The binder covered a largely hydrophobic surface of the cell division protein ZapA from Leptospira, made up of an exposed strand edge, the loop after it and the faces of two helices. The binder itself was a 71-residue miniprotein that met this surface with a short strand and two helices.

Target sequence: MSEKITTRILGDEYTIVGDADPEYIKQLAEVVDRKIRELSLGMPSSSKLKLAVLAALNFADELEQLKNARPSSSGPSSPEAEEKTRKLITLLEEGLIGDL

Starting design: NPPVIEVHIKEGLPKQRGYALLLIALNVALALAKQELAAMGDDDPDRKNMEELIRALESAIERSKKAMAAN

All structures and effects described here were computed, and none was measured in an experiment. Each candidate carried one substitution and was compared with the working design, the best sequence found up to that point.

## Candidate 1: L22A

L22A, in the binder's first helix, left predicted binding about the same. Leu22 had rested against target Ala56 and Ala60, whereas alanine only grazed them and Phe59. New contacts from binder Ile9 to target Ala20 and binder Ala25 to target Ala55 may have offset the loss. Leucine was retained.

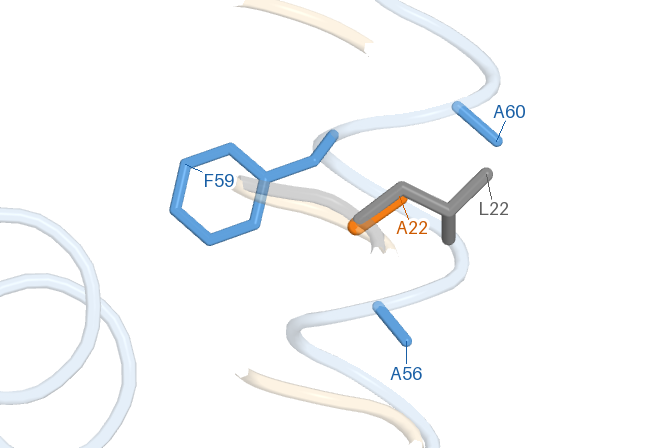
L22A beside target Ala56, Phe59 and Ala60, with the old side chain in gray, the new one in orange and target residues in blue. Each close-up shows one of several predicted models, with close polar atoms joined by dashes; the text counts only contacts that most of the models share.

## Candidate 2: G18M

G18M gave neither a better nor a poorer predicted binder. Gly18, in the first helix, had scarcely reached target Leu63, while methionine lay against Phe59, Glu62 and Leu63. Filling this space brought no evident benefit, and glycine stayed.

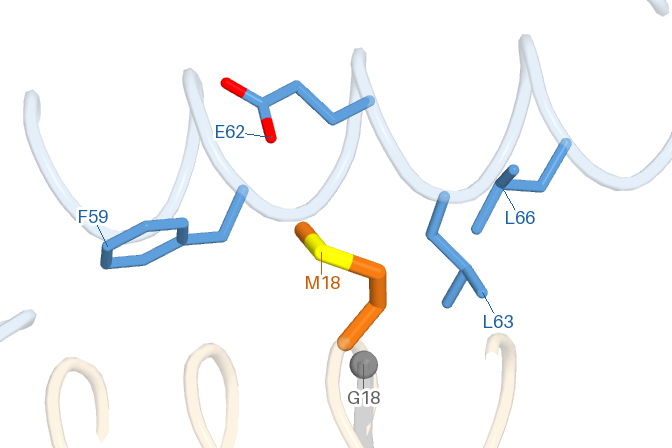
G18M with target Phe59, Glu62, Leu63 and Leu66.

## Candidate 3: N49D

With N49D, in the second helix, predicted binding held level. Asn49 had sat against target Gly95, and the similarly sized but negative aspartate only brushed Glu94 and Gly95. The original contact seemed to matter little. The substitution was not kept.

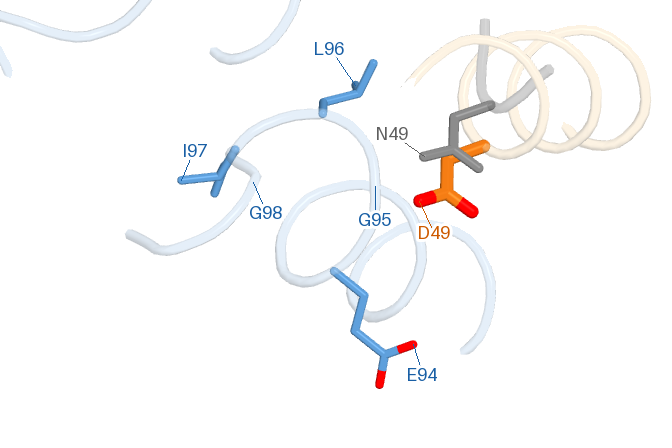
N49D beside the target segment from Glu94 to Gly98.

## Candidate 4: R17Y

R17Y produced a comparable predicted binder and was set aside. Both side chains reached from the first helix to target Leu28, suggesting that an aromatic ring could stand in for arginine's aliphatic stem. Binder Arg63 also picked up target Lys84, without apparent effect.

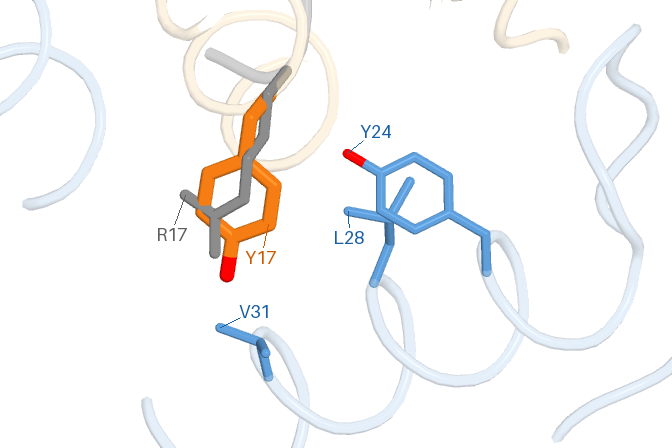
R17Y with target Tyr24, Leu28 and Val31.

## Candidate 5: A25K

A25K made a far poorer predicted binder. Ala25, in the middle of the first helix, had nestled against target Ala56 and Phe59. With lysine there, the binder could not be placed reliably, so its new contacts were unknown. A long, charged side chain probably could not fit this tight, nonpolar site. Alanine was kept.

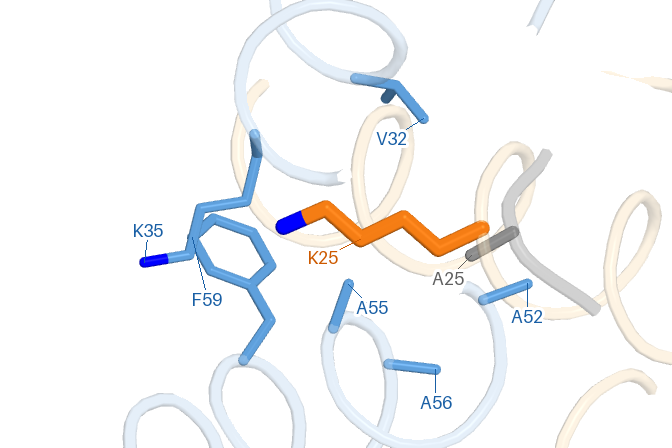
A25K with nearby target residues, including Ala52, Ala55, Ala56 and Phe59.

## Candidate 6: L57I

Predicted binding hardly moved with L57I. Leu57, in the second helix, had made glancing contact with target Val53, and isoleucine made equally light contact with target Leu88. Neither isomer appeared to contribute much, and the working design was unchanged.

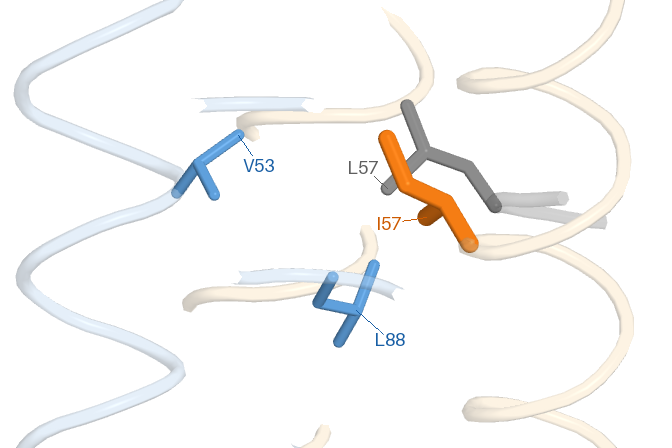
L57I with target Val53 and Leu88.

## Candidate 7: V4M

V4M, in the binder's strand, yielded an equivalent predicted binder. Methionine lay across target Thr15 and Val17, which valine had only skimmed, and binder Ile9 gained target Ala20. Backbone hydrogen bonds already paired the two strands, perhaps leaving little for a longer side chain to add. Valine remained.

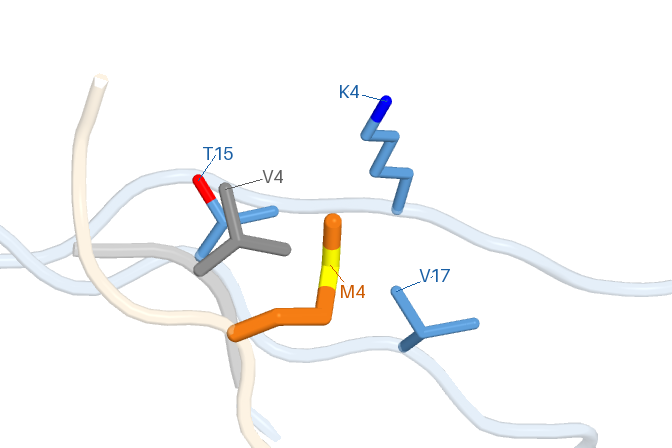
V4M with target Lys4, Thr15 and Val17.

## Candidate 8: A29V

A29V made no appreciable difference to predicted binding and was not adopted. Valine preserved this first-helix position's contacts with target Ala52 and Val53. Nearby, binder Leu26 lost target Ala56, and binder Ala33 and Leu53 lost target Leu49. Farther away, binder Ile9 gained target Ala20, and binder Tyr19 formed a hydrogen bond to target Lys67. The interface seemed to absorb the extra bulk by shifting.

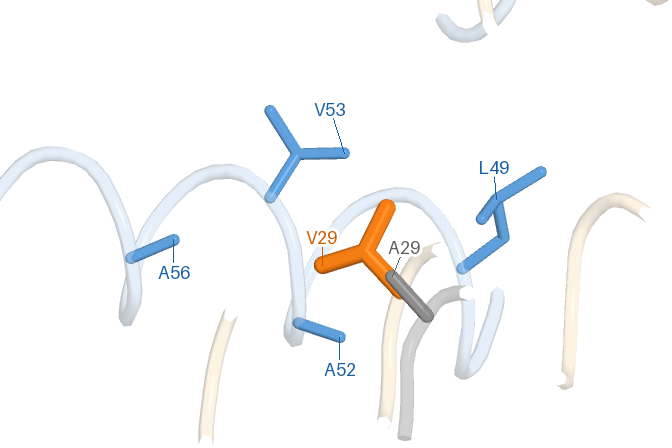
A29V with target Leu49, Ala52, Val53 and Ala56.

## Candidate 9: K15I

K15I gave a better predicted binder and became the working design. Lys15, near the start of the first helix, had only loosely approached target Leu63, Leu66 and Lys67. Isoleucine settled against all of them, and binder Tyr19 gained a hydrogen bond to target Lys67. A nonpolar side chain plausibly suited the leucines while removing a positive charge from beside the target's lysine. The hydrogen bond was a less likely explanation, since it had also appeared with A29V, to no net benefit.

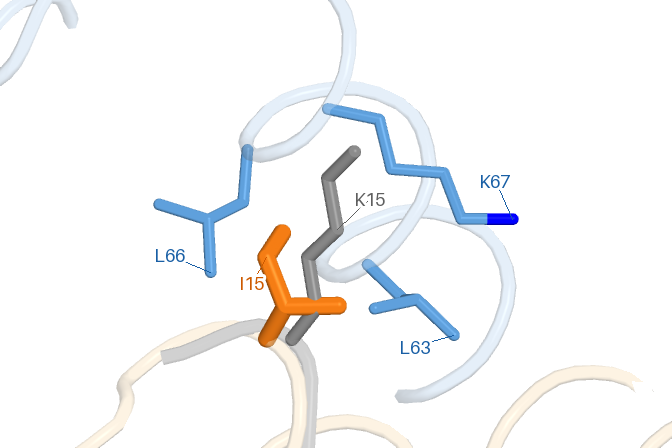
K15I with target Leu63, Leu66 and Lys67.

## Candidate 10: E52R

Added to the Ile15 design, E52R left predicted binding essentially unchanged. Glu52, in the second helix, had no lasting partner on the target, whereas arginine formed a salt bridge with target Glu94. Exposed ion pairs compete with water and often add little, which may have applied here. Glutamate was retained.

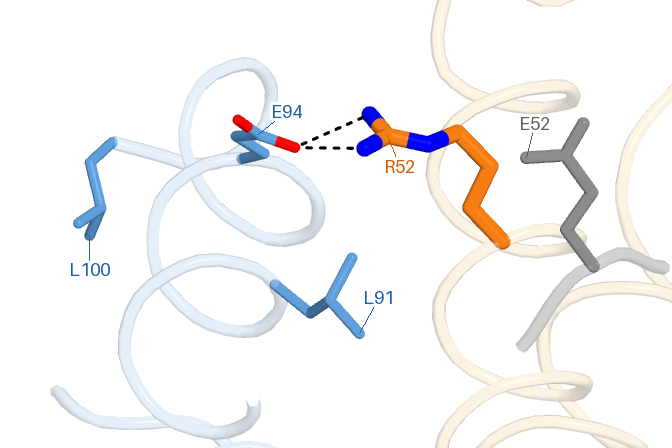
E52R with target Leu91, Glu94 and Leu100.

## Candidate 11: N49D

N49D, this time alongside Ile15, again gave a similar predicted binder. In this working design Asn49 made no consistent contact with the target, and aspartate placed its negative charge near target Glu94. Any repulsion was apparently too weak to matter. Asparagine stayed.

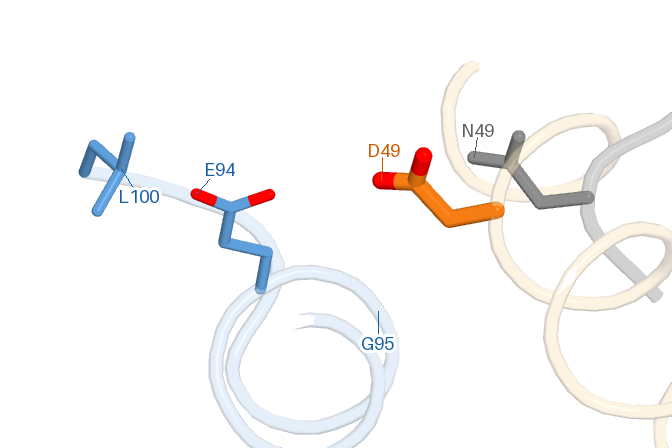
N49D with target Glu94, Gly95 and Leu100.

## Candidate 12: A29L

A poorer predicted binder resulted from A29L, which was discarded. Leucine reached target Leu49 in addition to Ala52 and Val53, but binder Leu22 and Leu26 lost target Ala56, and binder Ala33 lost target Leu49. New contacts from binder Leu22 to target Phe59 and binder Ala31 to target Tyr14 did not compensate. Valine had been tolerated despite some of the same losses, so the larger leucine probably exceeded the room available between the helices.

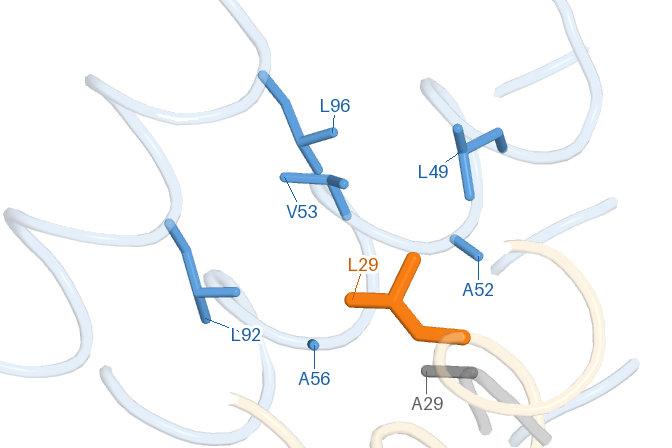
A29L with surrounding target residues, including Leu49, Ala52, Val53 and Ala56.

## Candidate 13: E52N

As a predicted binder, the E52N candidate was on a par with the working design. Neither glutamate nor asparagine engaged the target persistently, although binder Leu57 gained target Leu92. Negative, positive and neutral side chains had now fared alike at this position, and Glu52 remained.

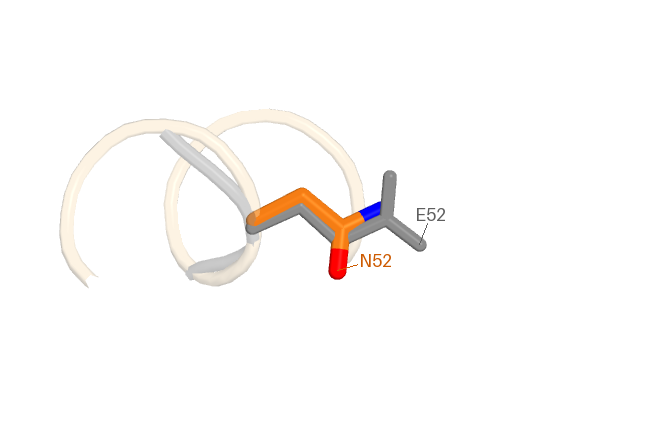
E52N, with the old binder laid onto the new pose and no target residue close enough to draw.

## Candidate 14: I9P

I9P, in the loop after the binder's strand, made a better predicted binder and was carried forward. Ile9 had leaned on target Tyr24, while proline tucked against Ala20, Tyr24 and Ile25. Binder Val7 lost its contact with target Ile16 but kept its backbone hydrogen bond to target Val17. The compact ring likely fitted the corner where the target's loop entered a helix, and it may also have stiffened the binder's loop.

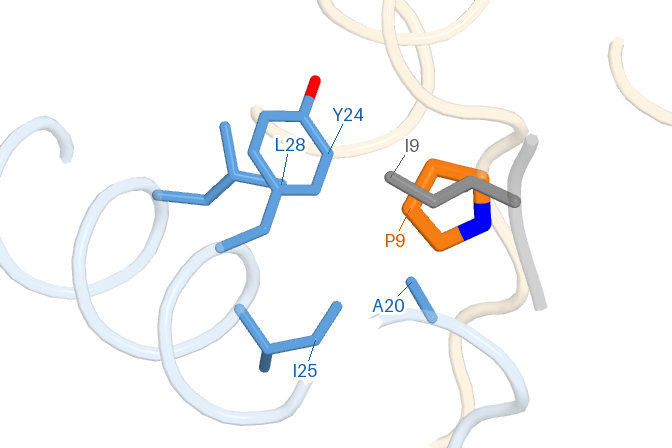
I9P with target Ala20, Tyr24, Ile25 and Leu28.

## Candidate 15: P9N

P9N turned the new working design into a poorer predicted binder. Proline's close fit against target Ala20, Tyr24 and Ile25 gave way to faint contacts with Ala20, Tyr24 and Leu28. Binder Val7 regained target Ile16, but this was not enough. A polar, more flexible residue seemed less suited to the nonpolar corner, and proline was kept.

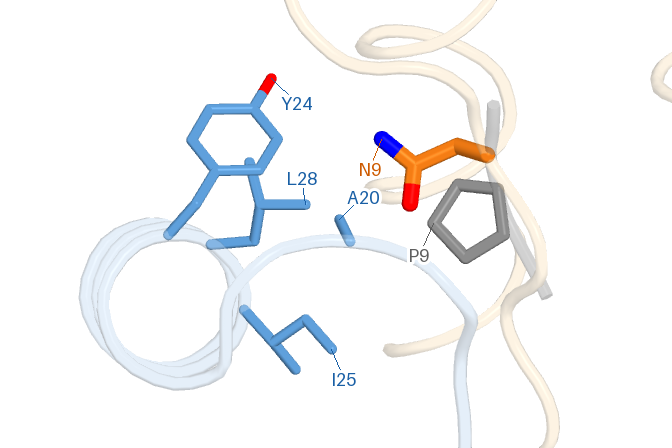
P9N with target Ala20, Tyr24, Ile25 and Leu28.

## Candidate 16: I15V

I15V gave about as good a predicted binder as the working design. Isoleucine had contacted target Leu63, Leu66 and Lys67, whereas valine lay against Lys67 and Arg70. Close contact with the leucines thus appeared dispensable, and the earlier gain may have owed more to replacing lysine with an uncharged, branched side chain. Ile15 stayed.

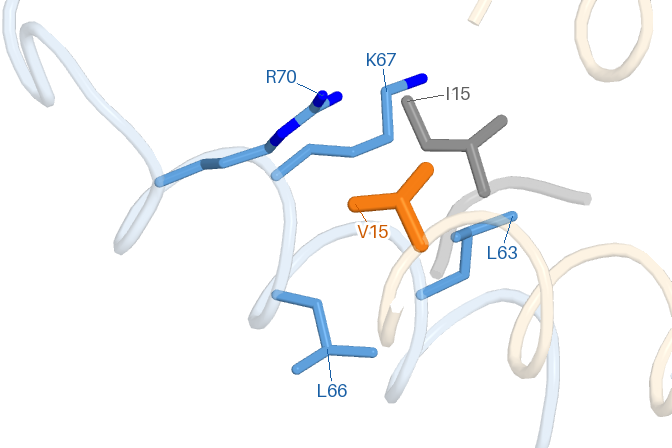
I15V with target Leu63, Leu66, Lys67 and Arg70.

## The resulting design

The best design overall was I9P/K15I, a far better predicted binder than the starting design, with a confidently modelled interface.

Final sequence: NPPVIEVHPKEGLPIQRGYALLLIALNVALALAKQELAAMGDDDPDRKNMEELIRALESAIERSKKAMAAN

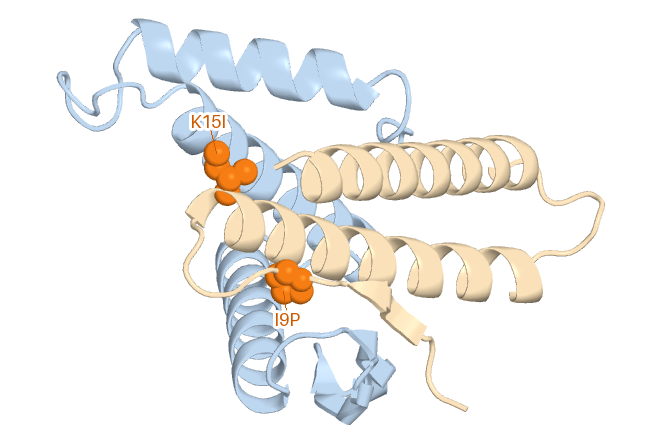
The whole final complex, with the target in pale blue, the binder in pale orange and the I9P/K15I side chains as orange spheres.

## What the predictions favored

The favored binder paired its strand with the target's edge, through backbone hydrogen bonds from binder Pro3, Ile5 and Val7 to target Thr15 and Val17. Its first helix laid a nonpolar face, including Leu21, Ile24, Val28 and Leu32, across the target. These features persisted from the start and were not tested by substitution.

The gains came from proline at binder position 9, against target Ala20, Tyr24 and Ile25, and from a branched hydrophobic residue at binder position 15, near target Lys67, where isoleucine and valine served about equally. In the centre, the predictions favored small side chains opposite the target's alanines: alanine at binder position 25, and alanine or valine at 29.

They argued against lysine at binder positions 15 and especially 25, leucine at 29 and asparagine at 9. Extra contacts at binder positions 4 and 18, and charge changes on the second helix, brought no predicted advantage.